Scientist: The binder covers a surface of helices, strands and loops on the bifunctional riboflavin kinase/FMN adenylyltransferase from Actinomycetes.

The target is: MQEEAGADGGIRGLIEEGRVEEAAAALGRPHRVEGVVVHGAARGRELLGFPTANLDVVHGTAVPADGVYAGRLLLTDPPQGAGEWSWPAAVSVGTNPTFDGEHRTVEAYALDRDDLELYGRKMAVEFVRRIRGQRRFADVQELIDAMTADVARARELMA

The starting design, an 85-residue minibinder, is: GRNESDFSKEELKRLAELLEAYFELLDEIEEAEEELGEDSPEVQALYKRKDAVAREIRKLGKGRGAFGWIIEMVGIFLAAQAAKR

In silico complex, binder last:
Amino acid sequence: MQEEAGADGGIRGLIEEGRVEEAAAALGRPHRVEGVVVHGAARGRELLGFPTANLDVVHGTAVPADGVYAGRLLLTDPPQGAGEWSWPAAVSVGTNPTFDGEHRTVEAYALDRDDLELYGRKMAVEFVRRIRGQRRFADVQELIDAMTADVARARELMA
Amino acid sequence: GRNESDFSKEELKRLAELLEAYFELLDEIEEAEEELGEDSPEVQALYKRKDAVAREIRKLGKGRGAFGWIIEMVGIFLAAQAAKR
């Protein structure tokens, strides 16, 4: 017997605990968050190319627990005749403090692409599998090492 | 191009060093502009150093699509570290 989510747990509870595979089984599809791609808040914009989509997620949407996920990045309203409208992705979910509390971030990196121009587009992120939860890092090197491993894992899972 | 799995240990170490230097220079520039003004020779020299570091970062990350994601997360991490000062 699978843990029944009950009315209290629900599919939303599974999502918020990062249990995206279980949520997808219950939904019959991967959980999806939608939003407009905006610029991230981090300094260093001159170094940024077009490789990530920072979604301004629709208010009220269930956002998975902080962590890194394998999934897909999609145009929600692809232009007529669009060749590509969906890409495998690594997805980072985070929480940033604000003066009103906490702001959730959803950033998707389309695997092996550095040529996409997604800013201002209406897009969605689908969550297929959780790669890891939130981690604390001692230094930049440890963070970079973890992120390159996350990408490799996402590529493996979405192959 | 190369994908993210092609980063060598040496390249990752170099990337980390360059990103730390870059964000440190951004902090130094902000402080120097406030103290000395944007047109000072000291601030102009800092901008030249920052631009040189930025060029090296872009060369290292060219053709590697995780680049923007790494930069954003490193920027957030270093901002959090600075808040502890």

How do they meet?

Colleague: The binder's third helix lies along the site, with its Trp69 among the target's Thr52, Ala90, Ser92, Tyr109, Met147 and Val151. Its first two helices reach the target's Arg43, Glu46 and Leu47. Every structure and outcome here is a model's prediction, with no measurement behind it.

Scientist: How does a mutant with lysine 13 to glutamate and phenylalanine 77 to methionine compare with the start?

Colleague: It is predicted to bind more weakly. Position 13 only grazes the target's Gln141 either way, and Met77 keeps the ring's contacts with the target's Phe137, Asp139, Val140 and Leu143. The contacts don't explain the loss.

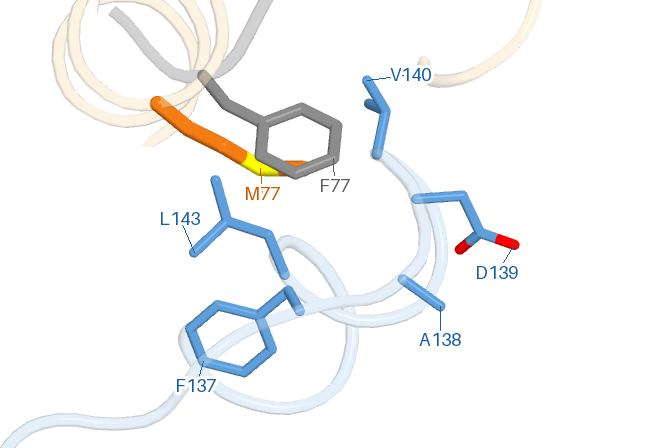
Phenylalanine 77 to methionine near the target's Phe137, Val140 and Leu143, with the old side chain gray, the new orange and target residues blue. The close-ups each come from a single predicted structure, whose polar contacts are dashed; a bond that most other predictions lack is treated as absent in the text.

Scientist: What would you anticipate from glycine 68 to glutamate, isoleucine 70 to histidine and isoleucine 71 to glutamine?

Colleague: A steep predicted decline, with no reliable placement of the binder. The isoleucines normally cover the target's Ile144, Met147, Leu47 and Leu48, which polar replacements probably suit poorly.

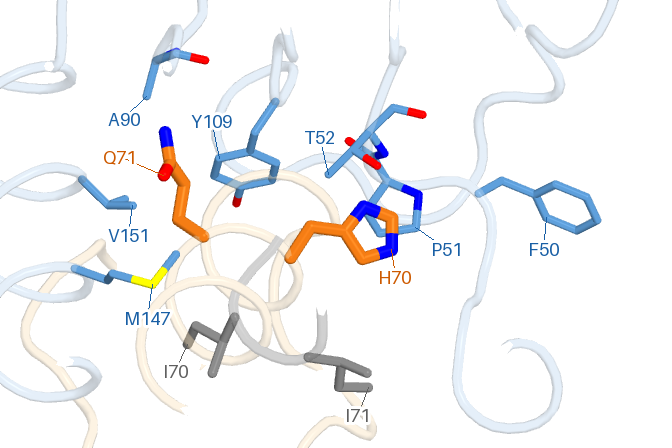
Isoleucine 70 to histidine and isoleucine 71 to glutamine, overlaid on the earlier pose near the target's Phe50, Tyr109 and Met147.

Scientist: Briefly, alanine 66 to glutamate with methionine 73 to phenylalanine?

Colleague: They improve predicted binding, making this the current lead. Glu66 keeps the backbone hydrogen bond to the target's Tyr109, adding contact with its Val151 and a salt bridge to its Arg155. Phe73 extends beyond the target's Met147 to Ser92 and Glu107, perhaps filling that space better. Either swap could be responsible.

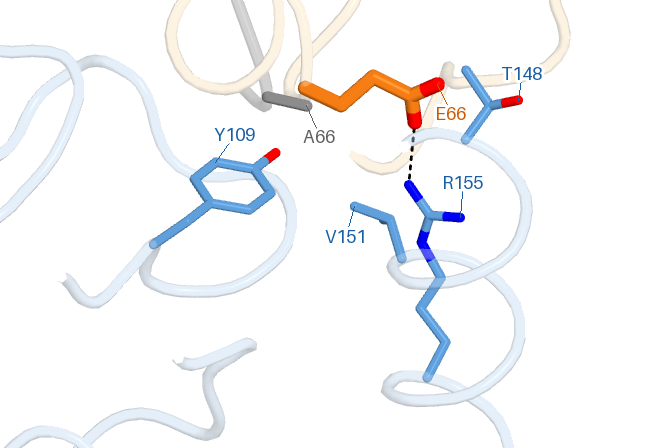
Alanine 66 to glutamate beside the target's Tyr109, Val151 and Arg155.

Scientist: Phenylalanine 7 to glutamine and isoleucine 70 to leucine: beneficial, detrimental or neutral?

Colleague: Beneficial in the model, so both join the current lead. Position 7 has no lasting target contact either way. Position 70 stays hydrophobic but shifts from the target's Ile144 to Met147, where leucine's shape may fit better.

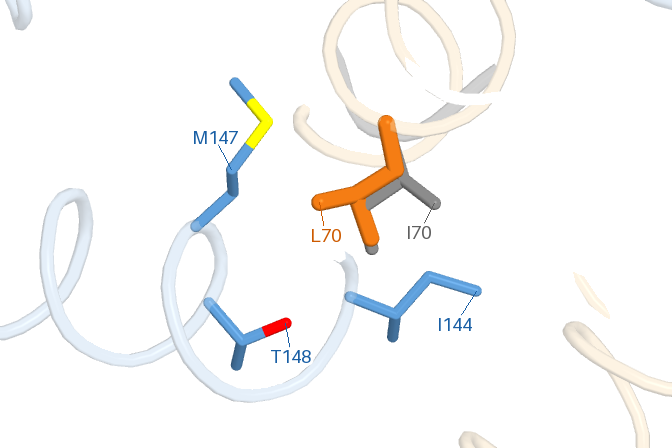
Isoleucine 70 to leucine near the target's Ile144 and Met147.

Scientist: Do leucine 12 to methionine, glycine 68 to isoleucine and leucine 78 to valine hold the target more firmly?

Colleague: No, far less firmly, as modelled. Met12 loses the target's Thr148, and the shorter Val78 hardly reaches its Val140. Ile68 presses against the target's Leu48 and Asp114 and may crowd a spot where glycine takes almost no room.

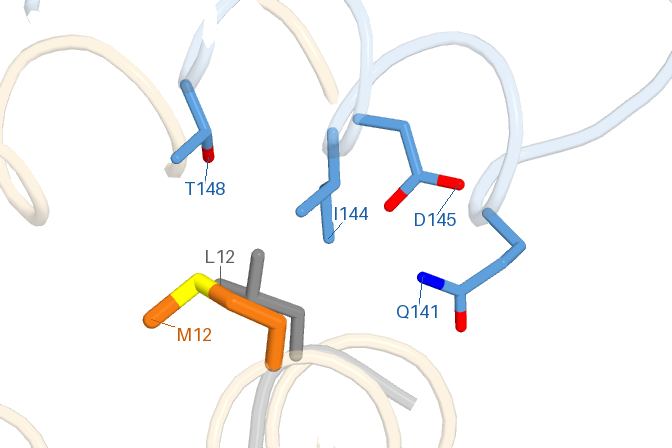
Leucine 12 to methionine near the target's Ile144 and Thr148.

Scientist: How does isoleucine 76 to arginine with phenylalanine 77 to tyrosine compare?

Colleague: Predicted binding is about the same, so neither is kept. Arg76 gains a salt bridge with the target's Glu107. Tyr77 retains the ring's packing and hydrogen-bonds to the target's backbone at Phe137, Ala138 and Asp139. Shedding water from these polar groups may cost what the bonds return.

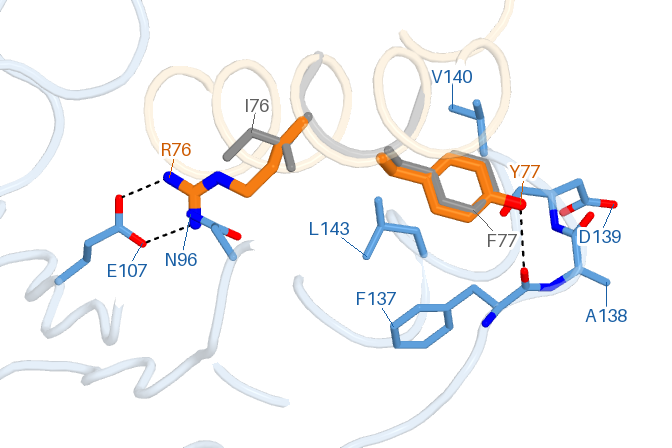
Isoleucine 76 to arginine and phenylalanine 77 to tyrosine near the target's Glu107, Phe137 and Asp139.

Scientist: What would you expect from glutamate 4 to leucine, glycine 68 to alanine and phenylalanine 77 to tyrosine?

Colleague: Essentially no predicted change, and the current lead stays. Position 4 has no stable contact before or after, and Tyr77 repeats its backbone bonds. Ala68 settles against the target's Leu48 and Pro51, suggesting there is room for a methyl group.

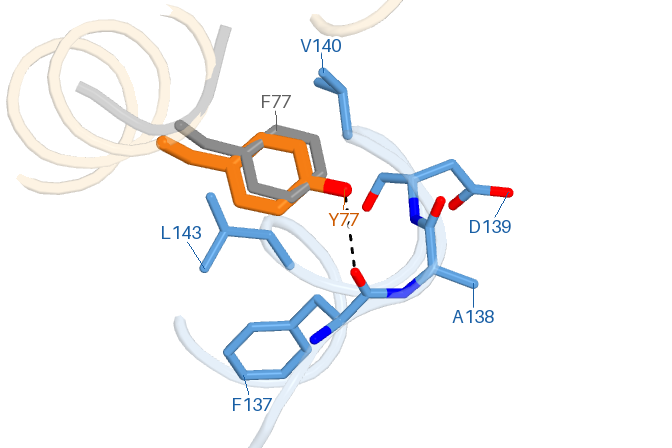
Phenylalanine 77 to tyrosine beside the target's Phe137, Ala138 and Asp139.

Scientist: And leucine 26 to tyrosine, glycine 65 to serine and glutamate 72 to asparagine?

Colleague: They improve computed binding, and all three enter the current lead. Tyr26 rests on the target's Arg43, as leucine does. Ser65 turns a glancing contact into a hydrogen bond with the target's Tyr109 and packing against its Arg113 and Asp114. Asn72 hydrogen-bonds to the target's Glu107, probably relieving repulsion between two acids.

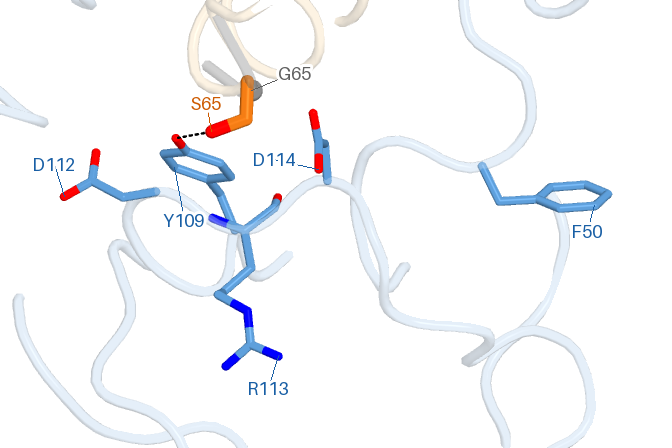
Glycine 65 to serine near the target's Tyr109, Arg113 and Asp114.

Scientist: How would you label glutamate 66 to methionine, glycine 68 to methionine and valine 74 to phenylalanine?

Colleague: Strongly detrimental in the prediction. Met66 loses the backbone bond to the target's Tyr109, Met68 meets its Phe50, and Phe74 keeps its Val140 but loses Leu143 and Ile144. The binder shifts, and its Leu12 and Leu15 leave the target's Ile144. The added bulk may prevent proper seating.

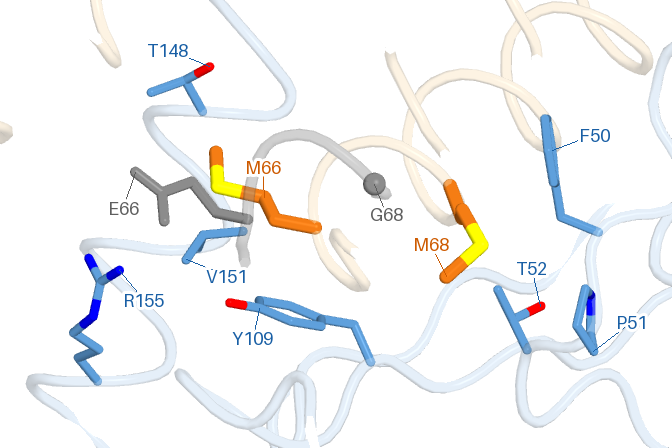
Glutamate 66 to methionine and glycine 68 to methionine near the target's Phe50, Tyr109 and Val151.

Scientist: Is the hold firmer with glutamate 66 to tryptophan and asparagine 72 to glutamate?

Colleague: No, it is predicted to be much weaker. Trp66 touches the target's Tyr109 and Thr148 but lacks the backbone bond. Glu72 gains a hydrogen bond to the target's Thr52, yet puts a negative charge back beside its Glu107.

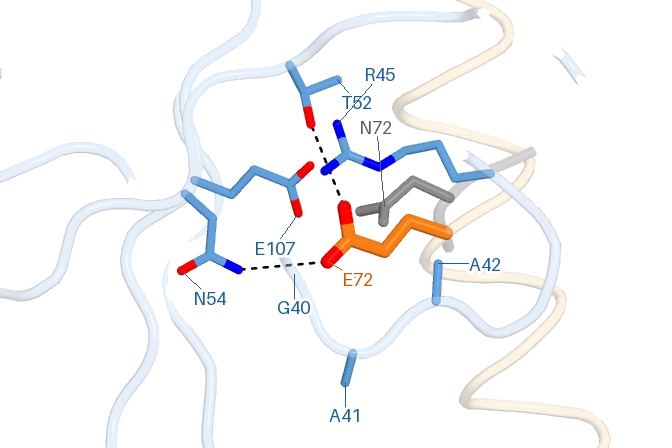
Asparagine 72 to glutamate near the target's Ala42, Thr52 and Glu107.

Scientist: How do aspartate 27 to glutamate, serine 65 to threonine and phenylalanine 73 to lysine compare with the current lead?

Colleague: That mutant is expected to bind more weakly. Glu27 preserves the salt bridge to the target's Arg43, and Thr65 the bond to its Tyr109. Lys73 adds bonds to the target's Ser92 and Glu107, but these may not repay burying a charge where the ring sits.

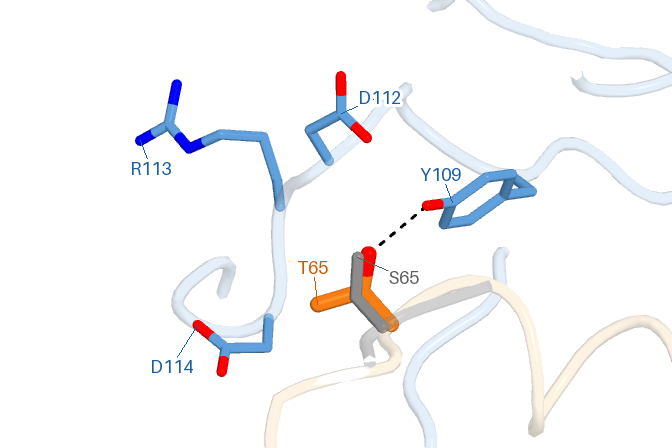
Serine 65 to threonine near the target's Tyr109, Asp112 and Asp114.

Scientist: What would you anticipate from glutamine 7 to phenylalanine, glutamate 66 to alanine and asparagine 72 to glutamate?

Colleague: A predicted decline. Position 7 still has no lasting contact. Ala66 keeps the backbone bond to the target's Tyr109, but both it and the binder's Ser65 stop packing there, and Ser65 loses its own bond. Glu72 again replaces the bond to the target's Glu107 with likely repulsion.

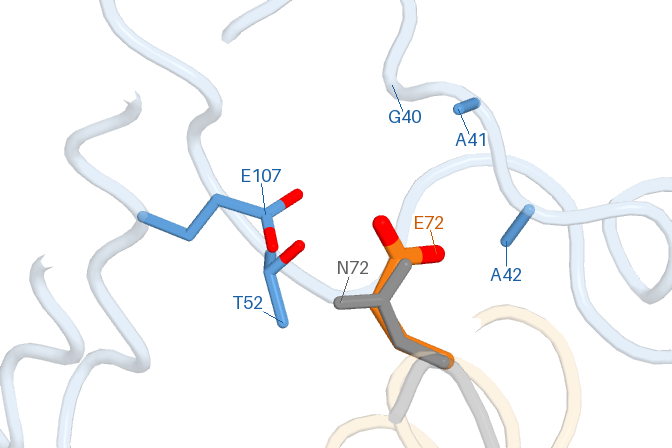
Asparagine 72 to glutamate beside the target's Thr52 and Glu107.

Scientist: In short, serine 65 to methionine with alanine 79 to valine?

Colleague: They impair modelled binding. Met65 bonds to the target's Tyr109 through its backbone but no longer packs against it, so a small hydroxyl side chain may fit better. Val79 stays on the target's Arg43, while the binder's Lys50 loses its salt bridge to the target's Glu46.

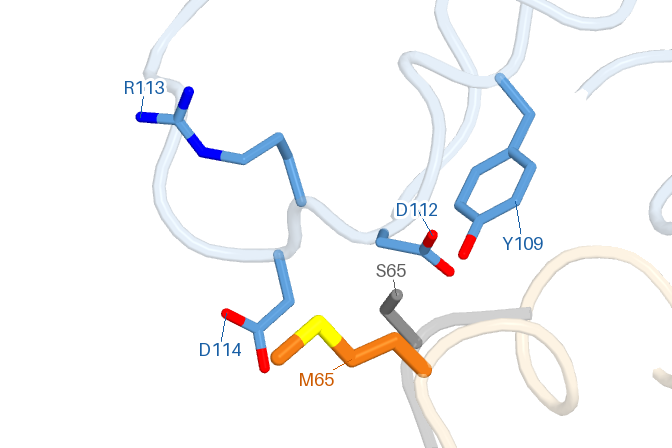
Serine 65 to methionine near the target's Tyr109, Arg113 and Asp114.

Scientist: Which label suits lysine 13 to proline, arginine 58 to lysine and isoleucine 76 to valine?

Colleague: Detrimental, by prediction. Lys58 retains arginine's bond to the backbone of the target's Glu46, but the smaller Val76 loses the target's Ala42. Pro13 still only brushes the target's Gln141, though proline may disturb the binder's first helix.

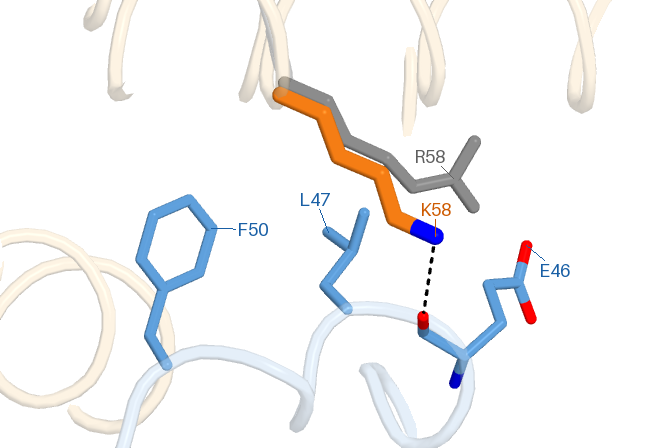
Arginine 58 to lysine near the target's Glu46 and Leu47.

Scientist: Do glutamate 20 to isoleucine and glutamate 66 to tyrosine give a firmer hold?

Colleague: No, a far weaker one in the model. Ile20 nearly loses the target's Val140. Tyr66 packs against the target's Tyr109, Met147 and Val151 but lacks the backbone bond, as methionine and tryptophan do. The binder's first helix also loses several contacts, suggesting that bulk at 66 unsettles the fit.

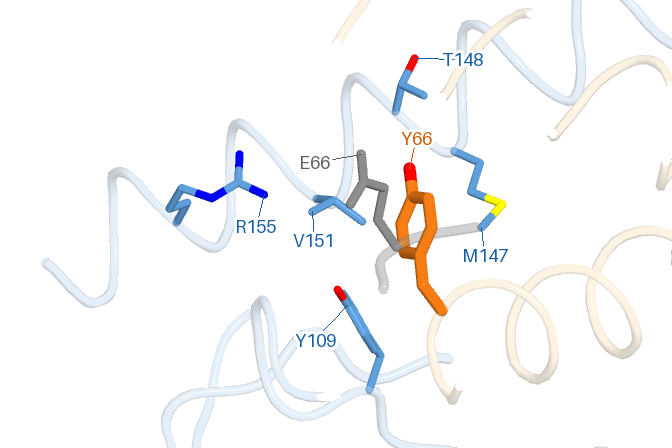
Glutamate 66 to tyrosine near the target's Tyr109, Met147 and Val151.

Scientist: How does leucine 12 to threonine with arginine 58 to tyrosine compare?

Colleague: It is predicted to bind more weakly. Thr12 keeps the target's Ile144 but loses Thr148, as methionine does, so leucine's shape may matter. Tyr58 gives up the bond to the target's Glu46 backbone for contact with its Phe50.

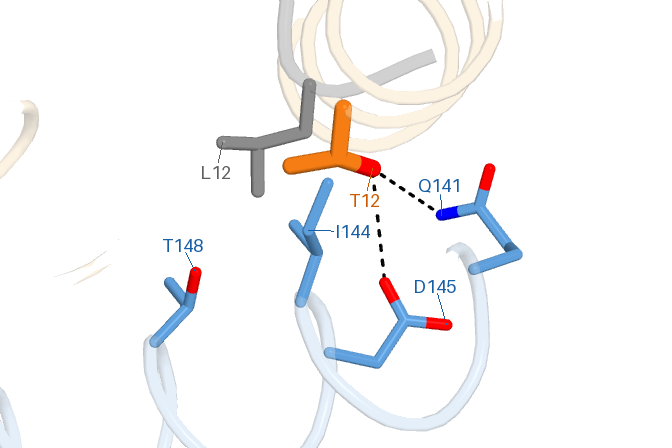
Leucine 12 to threonine near the target's Ile144 and Thr148.

Scientist: What would you expect from tyrosine 22 to phenylalanine and alanine 79 to valine?

Colleague: A decline in computed binding. Phe22 still rests on the target's Leu47 but has no hydroxyl to bond with its Glu46. Val79 only skims the target's Arg43 here, so either swap could contribute.

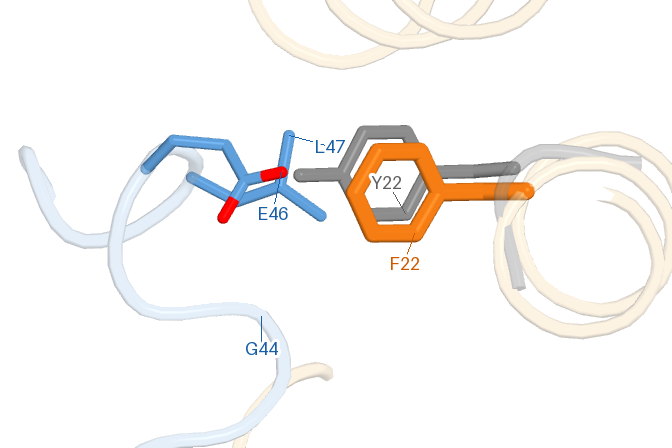
Tyrosine 22 to phenylalanine beside the target's Glu46 and Leu47.

Scientist: And arginine 58 to tyrosine with isoleucine 76 to valine?

Colleague: They impair predicted binding. Tyr58 loses the bond to the target's Glu46 backbone with nothing stable in return, and Val76 again falls short of the target's Ala42.

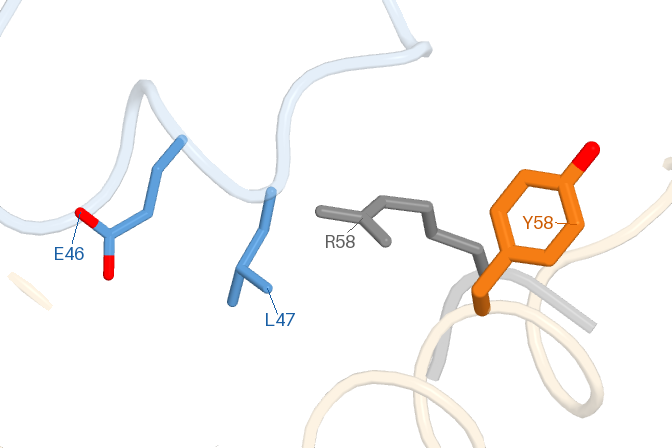
Arginine 58 to tyrosine near the target's Glu46 and Leu47.

Scientist: Which design is best overall?

Colleague: The current lead, which has a confidently modelled interface and is predicted to bind far better than the start. It carries Gln7, Tyr26, Ser65, Glu66, Leu70, Asn72 and Phe73.

Its sequence is: GRNESDQSKEELKRLAELLEAYFELYDEIEEAEEELGEDSPEVQALYKRKDAVAREIRKLGKGRSEFGWLINFVGIFLAAQAAKR

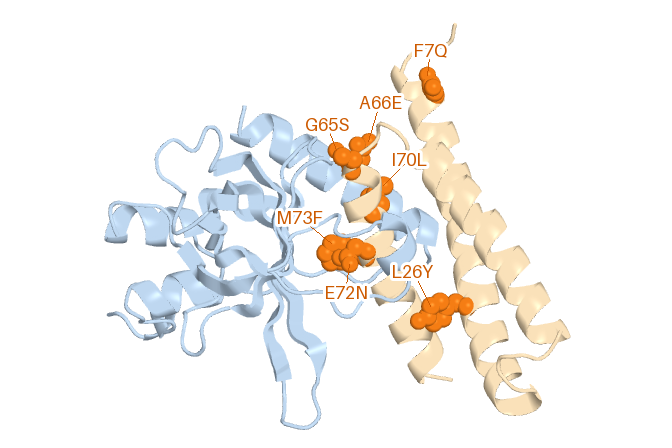
The final complex, with the target pale blue, the binder pale orange and side chains that differ from the start as orange spheres.

Scientist: What does this target want from a binder?

Colleague: The predictions favor a hydrophobic, aromatic face on the binder's third helix. Trp69, never varied, sits among the target's strands, Phe73 and Leu70 cover its Met147, and Ile71 meets its Leu48. Val74, Leu78 and a phenylalanine or tyrosine at 77 cover the patch around the target's Val140, while the binder's Leu12 spans the target's Ile144 and Thr148.

Around that face, they favor the binder's Ser65 and Glu66 bonding to the target's Tyr109, and a neutral Asn72 facing its Glu107. Glu66's salt bridge does not persist, so its backbone bond seems the steadier feature. The binder's Tyr22, Lys50 and Arg58 engage the target's Glu46, and Asp27 pairs with the target's Arg43.

Because the swaps come in groups, individual effects remain inferences. On the binder, the predictions argue against large hydrophobic residues at 66, anything beyond alanine at 68, polar residues at 70 and 71, an acid at 72, lysine at 73, and valine at 76 or 79. Extra polar bonds alone bring no assured gain.